# Substitutions in a nanobody against very short patch repair endonuclease

The target was very short patch repair endonuclease: MTDNLTKKQRKHTMKQVRSKNTKPEWIVRRTVFRLGFRYRLHRKDLPGKPDLVFPGRKKIIFVHGCFWHQHQGCPASNRPASNTEYWNRKLDRNMERDQKNIEALENDGWRVLVIWECQIKDGEQLKTIIRDFFED

The starting nanobody, numbered sequentially, was: EVQLVESGGGVVQPGRSLRLSCAASGFTLRIYYMSWVRQAPGKGLEWIGDISFNGFTNYNPSLKSLVTISRDDSTNTLYLQMNSLRAEDTAIYYCAKSFIPGTLRADLWGKGTLVTVSS

The predicted pose of the binder on its target:
């Protein structure tokens, strides 16, 4: 009984740790932190409430879910087969809003990187893109 | 050394087709947005289109029927196919590396290749 509960408790704890570690935002934050870059979580006055903001470098990182932000060409962005009018309107509106927010940030002098959840799986590619983004 | 080098420019007759190449060295081009941009004499930059890391292409609506962007990952090379060329397509053609699509604020530019369309 006690031994069985202890094993179950260990498995549950490992599941929780893996869940946190695989969440796209956490992976990007950890990668950025380990590369030595300091960030602030979004500022309330910035278009799109960016996931990571680097004010001293005038740089922004968005971490986008492929479905919600409609990553073109990605299988994870396939739209539901039912209720198509609702989903098309909602997802098209998201794409339009994302484009306008990024344009506004760029016009205000920000450099913007978008990282899609499907890109997170390759940790070395992720490090490469982030490191390159911060090299001027 | 990190660089982009365009090639394939030259003088062509109106109505002909031309394929431009952009060789990338020092980085893997397929992990970025890669774009083609042109500048006609005395004009500003005009975005032609881009290709994303997953192969999806997006084009300037005014040029969409005349151009095709493709990529060969094995040779780390970007291509621009142009058809039915007109005198107004005379320009310096640049390839560029970006972190987002649809932008003229690229992080790396090639030196360009001149295309002259003349009868």
């Amino acid at each position: 009984m006690t031994d069985n509960l202890t094993k179950k408790q260990r498995k549950h704890t490992m599941k929780q740790v893996r869940s946190k570690n695989t969440k796209p935002e956490w992976i990007v934050r950890r990668t950025v932190f380990r590369l030595g870059f300091r960030y602030r979580l979004h500022r309330k006055d910035l278009p799109g409430k960016p996931d990571l903001v680097f004010p001293g470098r005038k740089k922004i990182i968005f971490v986008h879910g492929c479905f919600w932000h409609q990553h073109q060409g990605c299988p994870a962005s396939n739209r539901p087969a039912s209720n198509t009018e609702y989903w098309n309107r909602k997802l098209d509106r998201n794409m339009e809003r994302d484009q306008k927010n990024i344009e506004a940030l760029e016009n205000d002098g920000w450099r913007v990187l978008v990282i899609w959840e499907c890109q997170i799986k390759d940790g070395e590619q992720l490090k490469t893109i982030i490191r390159d983004f911060f090299e001027d | 050394e990190v660089q982009l080098v365009e090639s394939g420019g030259g003088v062509v007759q109106p109505g002909r087709s031309l394929r431009l190449s952009c060789a990338a060295s020092g980085f893997t081009l397929r992990i970025y947005y890669m774009s083609w941009v042109r500048q006609a004499p005395g004009k500003g930059l005009e975005w032609i289109g881009d290709i994303s890391f997953n192969g999806f292409t997006n084009y300037n609506p005014s040029l969409k029927s005349l151009v095709t962007i493709s990529r060969d990952d094995s040779t780390n090379t970007l291509y621009l196919q142009m058809n039915s060329l007109r005198a107004e397509d005379t320009a310096i053609y640049y390839c560029a590396k970006s972190f987002i699509p649809g932008t003229l604020r690229a992080d790396l530019w090639g030196k360009g290749t001149l295309v002259t369309v003349s009868s």

All structures and binding effects described here were computed rather than measured.

## Step 1. I31Q and F53S

Predicted affinity after I31Q and F53S stood far below that of the starting design, which remained the baseline. In CDR1, binder I31 had rested against target Q125, T128 and I129, while F53 in CDR2 had met target H71, W116 and Q119. The variant could not be placed reliably. Polar side chains probably replaced this hydrophobic packing poorly, although neither substitution was isolated.

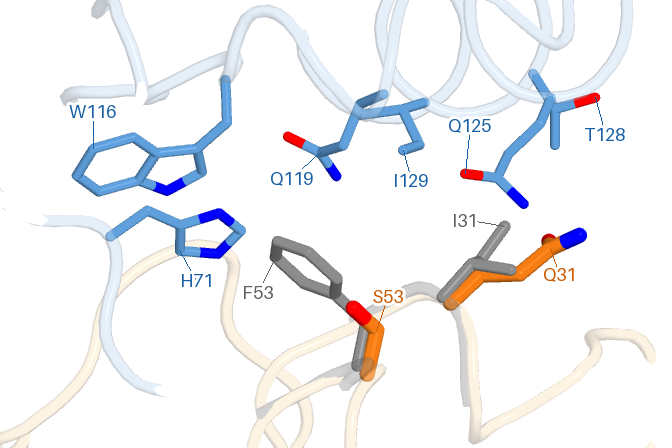
I31Q and F53S overlaid on the earlier pose, with old side chains gray, new ones orange, and target H71, W116, Q119, Q125, T128 and I129 blue. Each close-up shows one of several predicted models, with close polar atoms joined by dashes; the text counts only contacts that most of the models share.

## Step 2. F56I and F99D

According to the structural model, F56I with F99D greatly decreased binding, and both were discarded. Binder F56 in CDR2 had lain against target loop residues Q72 and G73, and F99 in CDR3 against target L113, I129, D132 and F133. No dependable pose emerged. Aspartate plausibly suited this largely hydrophobic patch badly, especially beside another carboxylate, but F56I may also have contributed.

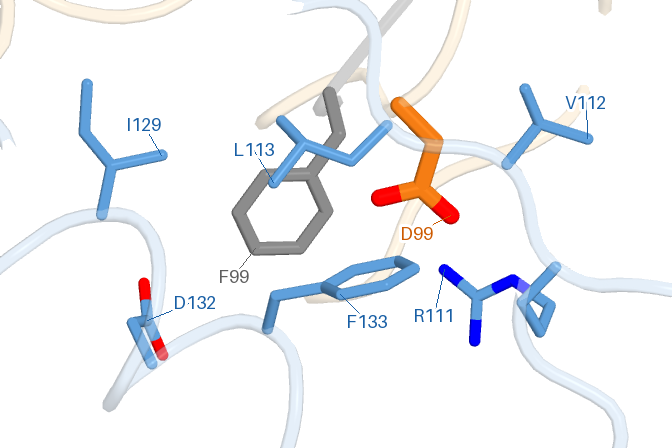
F99D overlaid on the earlier pose, with target L113, I129, D132 and F133.

## Step 3. F99Y and G102R

On this prediction, F99Y and G102R made binding stronger, and the pair entered the baseline. Binder Y99 preserved the ring's contacts with target L113, I129 and F133, adding hydrogen bonds to target D136 and the backbone of D132 and F133. Binder K97 switched its salt bridge from target D132 to D136.

Also in CDR3, R102 only grazed target Q99, where glycine had made no stable contact. Tyrosine's ability to combine packing with hydrogen bonding was the likelier explanation, though the two effects were not separated.

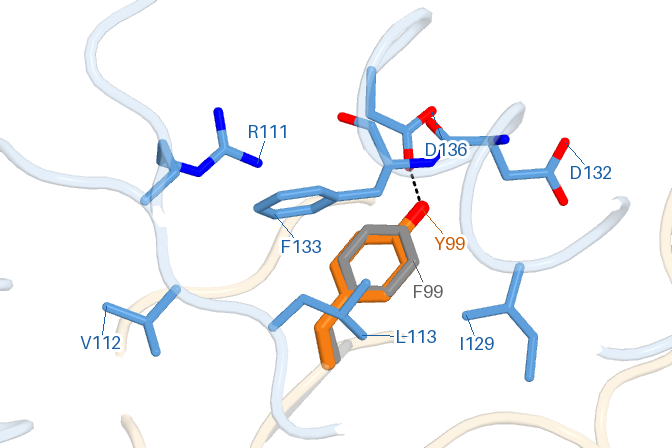
F99Y with target L113, I129, D132, F133 and D136.

## Step 4. I31L and R105E

With I31L and R105E, the nanobody ranked far below the baseline in predicted binding, so neither was kept. Binder L31 retained target Q125 but lost T128 and I129. In CDR3, E105 lay against target E106 without the hydrogen bond that arginine had made to its backbone. The salt bridges from binder K97 to target D136 and from binder D107 to target R111 also vanished. Repulsion between the glutamates and a poorer leucine fit were both possible causes.

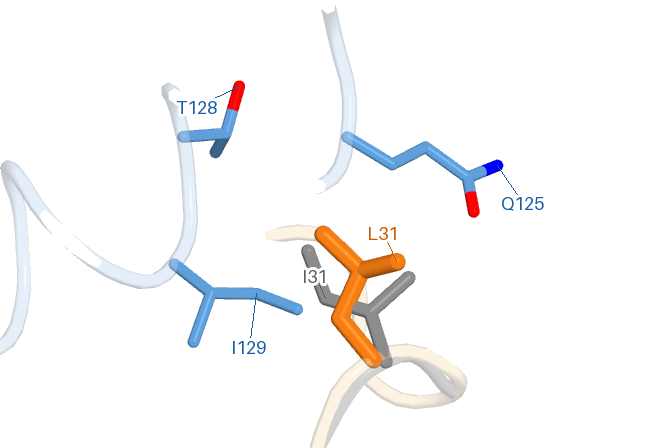
I31L with target Q125, T128 and I129.

## Step 5. Y33G and K97R

Computed affinity after Y33G and K97R fell far below that of the baseline, which was retained. Binder Y33 in CDR1 had hydrogen-bonded to target W116, and K97 in CDR3 had paired with target D136. The variant's placement was uncertain. Glycine removed the bonding side chain, while arginine kept the charge in a bulkier group, and either could have mattered.

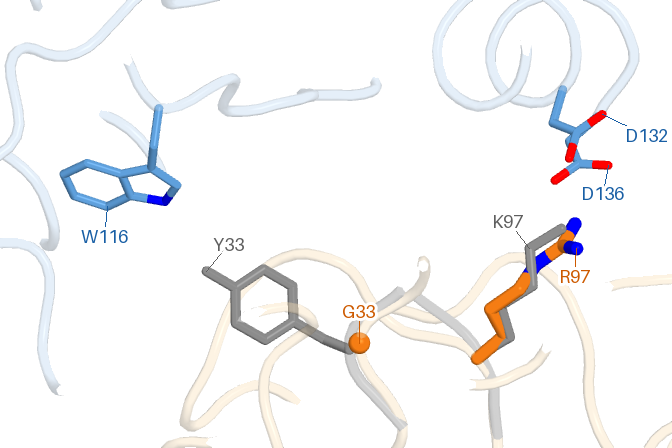
K97R and Y33G overlaid on the earlier pose, with target W116, D132 and D136.

## Step 6. F56G

In the structural model, F56G increased binding, and it joined F99Y and G102R in the baseline. Phenylalanine had pressed against target Q72 and G73, which glycine scarcely reached. Binder S52 gained a hydrogen bond to target H71, binder Y99 a main-chain hydrogen bond with target V114, and binder I100 contact with target L113. Some packing elsewhere against target G73 and D136 was lost. Removing the ring may have let the binder's loops settle more favorably.

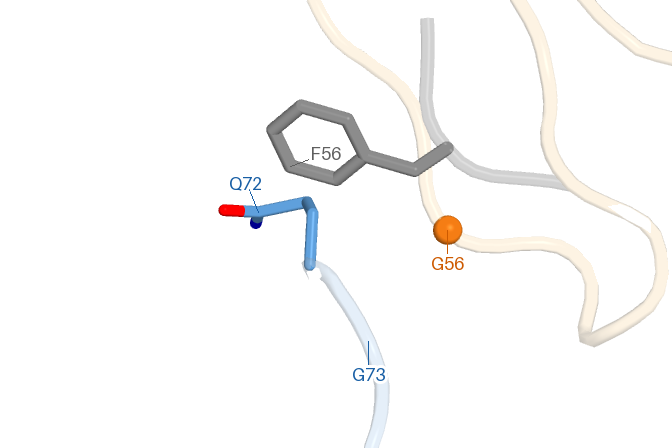
F56G with target Q72 and G73.

## Step 7. R102A and R105E

R102A and R105E were predicted to make binding much weaker and were dropped. Binder R102 had formed a backbone hydrogen bond with target Q99, while binder R105 had bonded to target N107 and the backbone of E106. The variant had no trustworthy pose. As in step 4, a hydrogen-bond donor near a target glutamate had become an acid, suggesting a shared cause without proving it.

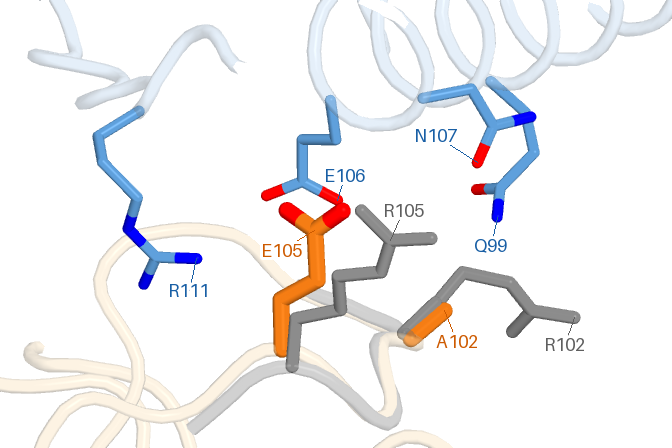
R105E and R102A overlaid on the earlier pose, with target Q99, E106, N107 and R111.

## Step 8. Y33F and R105N

With Y33F and R105N, the design was expected to rank below the baseline as a binder and was set aside. Binder F33 still touched target W116 but could not hydrogen-bond to it. The shorter, neutral binder N105 bonded to target E106 but no longer to N107. Either lost bond could have explained the decline.

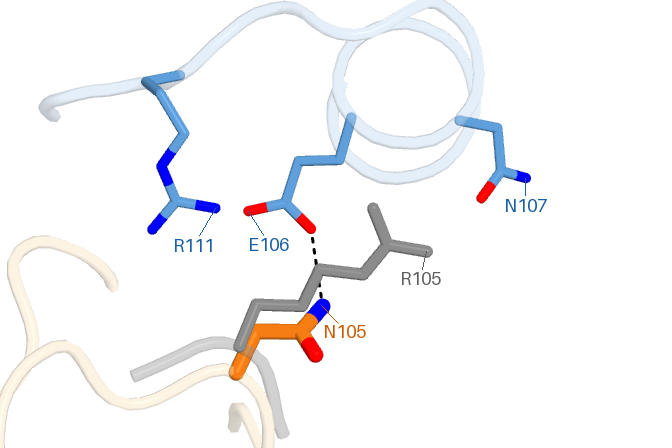
R105N with target E106, N107 and R111.

## Step 9. Y33F

Modelled affinity after Y33F alone stood below that of the baseline, so tyrosine stayed. Ring packing again replaced the hydrogen bond to target W116. Since only a hydroxyl had been removed, that bond appeared useful, and its loss could have accounted for much of step 8.

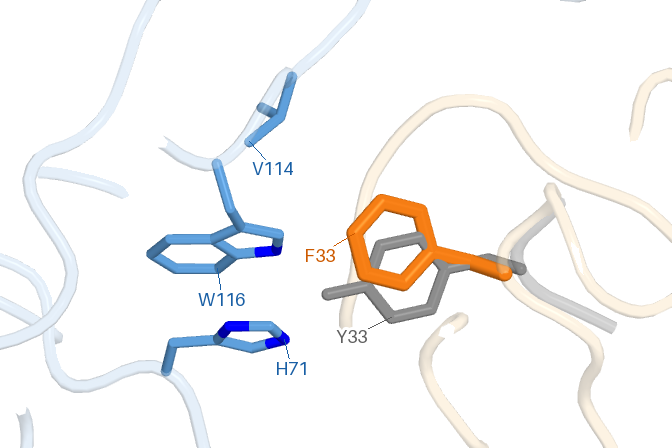
Y33F with target H71, V114 and W116.

## Step 10. S52T and I100N

According to the model, S52T with I100N sharply decreased binding, leaving the baseline unchanged. Binder S52 in CDR2 had bonded to target H71, and I100 in CDR3 had covered target strand residues V112, L113 and V114. No convincing arrangement was found for the variant. Asparagine probably matched that nonpolar stretch poorly, and threonine's extra methyl may have crowded the histidine.

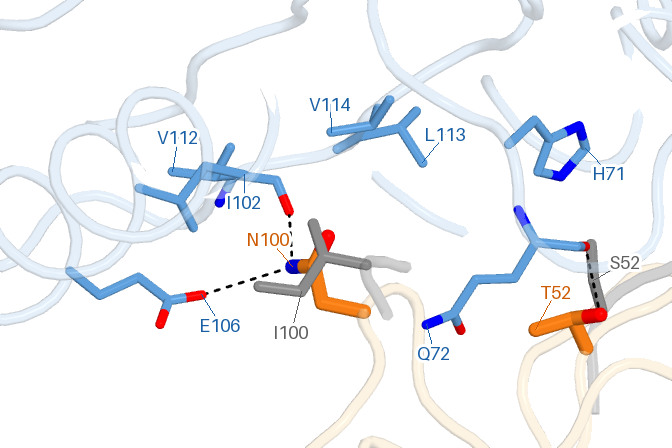
I100N and S52T with target H71, V112, L113 and V114.

## Step 11. Y33F and S98T

On this prediction, Y33F and S98T made binding far weaker, and neither was carried forward. The nanobody adopted a different pose, with F33 against target Q72 and Q99 instead of W116. Binder position 98 in CDR3 made no consistent target contact as either residue. Because the loss exceeded that from Y33F alone, the branched threonine may have disturbed the loop's shape.

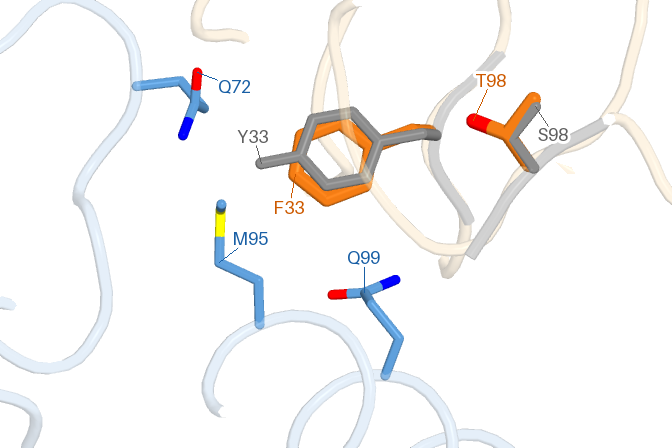
Y33F and S98T, with the old binder overlaid on the new pose beside target Q72, M95 and Q99.

## Step 12. Y32L

With Y32L, the nanobody ranked far beneath the baseline in computed binding, and the substitution was rejected. In CDR1, Y32 had contacted target I129 and D132 and hydrogen-bonded to the latter, whereas leucine merely brushed D132. Binder I31 also lost target Q125, and binder Y99 lost target I129. New contacts from binder K97 and Y99 to target D132 apparently could not replace the ring and hydroxyl along this helix.

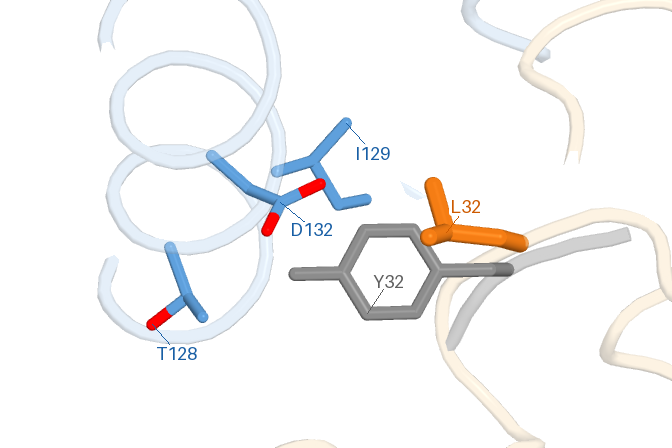
Y32L with target T128, I129 and D132.

## Step 13. S98T and R105N

Predicted affinity after S98T and R105N lay far below that of the baseline, which again stayed. Binder S98 had made no lasting target contact, while binder R105 had engaged target E106 and N107. The variant's pose was unresolved. R105N had accompanied a smaller loss in step 8, so suspicion again fell on an indirect effect of S98T.

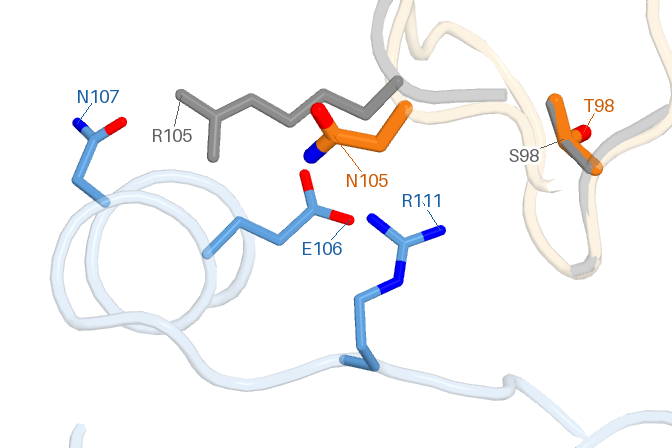
R105N and S98T overlaid on the earlier pose, with target E106, N107 and R111.

## Step 14. L29F and Y33F

The model indicated that L29F with Y33F decreased binding, and the pair was not adopted. Binder position 29 in CDR1 had no steady partner on the target before or after, and F33 again lacked the hydrogen bond to target W116. Binder N54 traded a bond to the backbone of target G73 for one to H71. The outcome resembled Y33F alone, suggesting little effect from L29F.

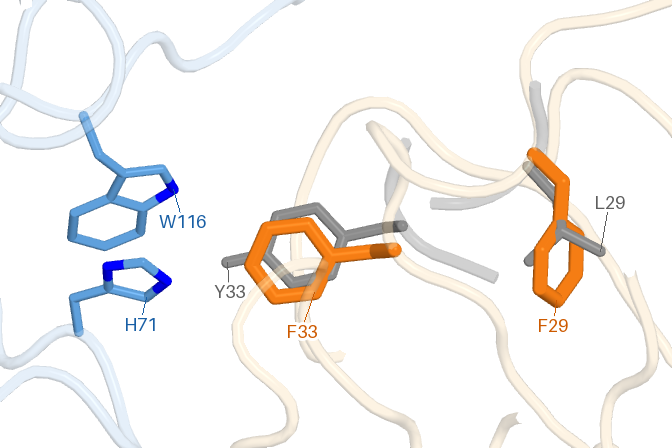
Y33F and L29F with target H71 and W116.

## Step 15. I100L

On this prediction, I100L made binding much weaker, so isoleucine remained. It had lain along target V112, L113 and V114, whereas leucine held no stable contact. Binder Y99 lost its main-chain bond with target V114, and contacts from binder Y32 and N54 also suffered. The two isomers are similarly hydrophobic, so side-chain shape probably mattered here.

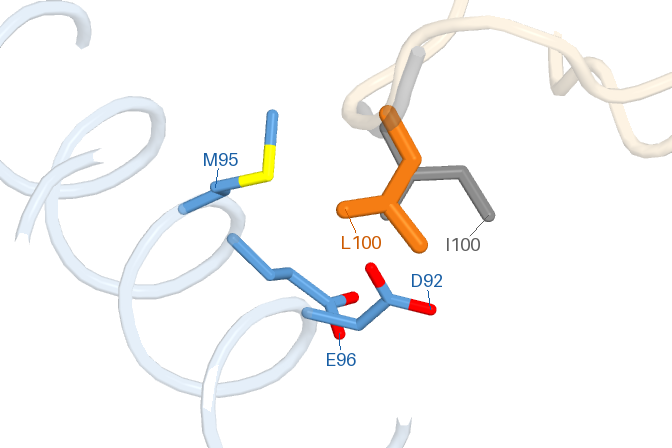
I100L, with the old binder overlaid on the new pose beside target D92, M95 and E96.

## The final design and the target's preferences

The best design carried F56G, F99Y and G102R: EVQLVESGGGVVQPGRSLRLSCAASGFTLRIYYMSWVRQAPGKGLEWIGDISFNGGTNYNPSLKSLVTISRDDSTNTLYLQMNSLRAEDTAIYYCAKSYIPRTLRADLWGKGTLVTVSS

Its predicted binding was far better than that of the starting nanobody, with moderate confidence in the modelled interface.

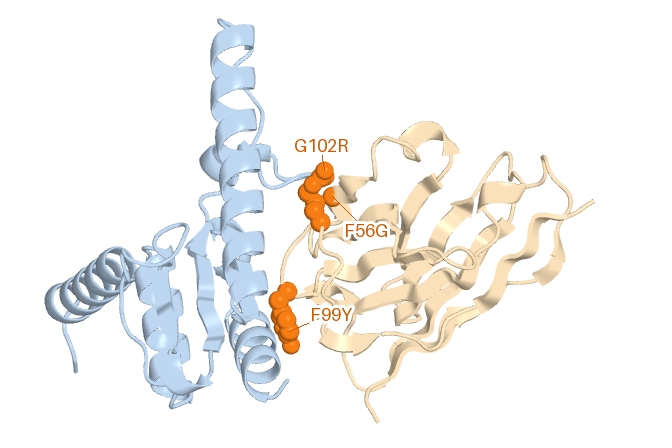
The final complex, with the target pale blue, the binder pale orange and side chains differing from the start as orange spheres.

The predictions favored hydrophobic packing supported by hydrogen bonds. In CDR3, this meant isoleucine at 100 against target V112 to V114, and tyrosine at 99 reaching target L113, I129, F133 and D136. In CDR1, they favored tyrosines at 32 and 33 for target D132 and W116, and in CDR2, glycine over phenylalanine at 56.

Evidence from paired substitutions was less direct. It supported nonpolar binder I31 and F53, small S52 and S98, and basic K97 and R105, while the contribution of R102 remained uncertain. Binder D107 supplied an acidic partner for target R111. The predictions argued against acids at binder positions 99 and 105, threonine at 98, removal of either CDR1 tyrosine, and even a conservative change to leucine at 100.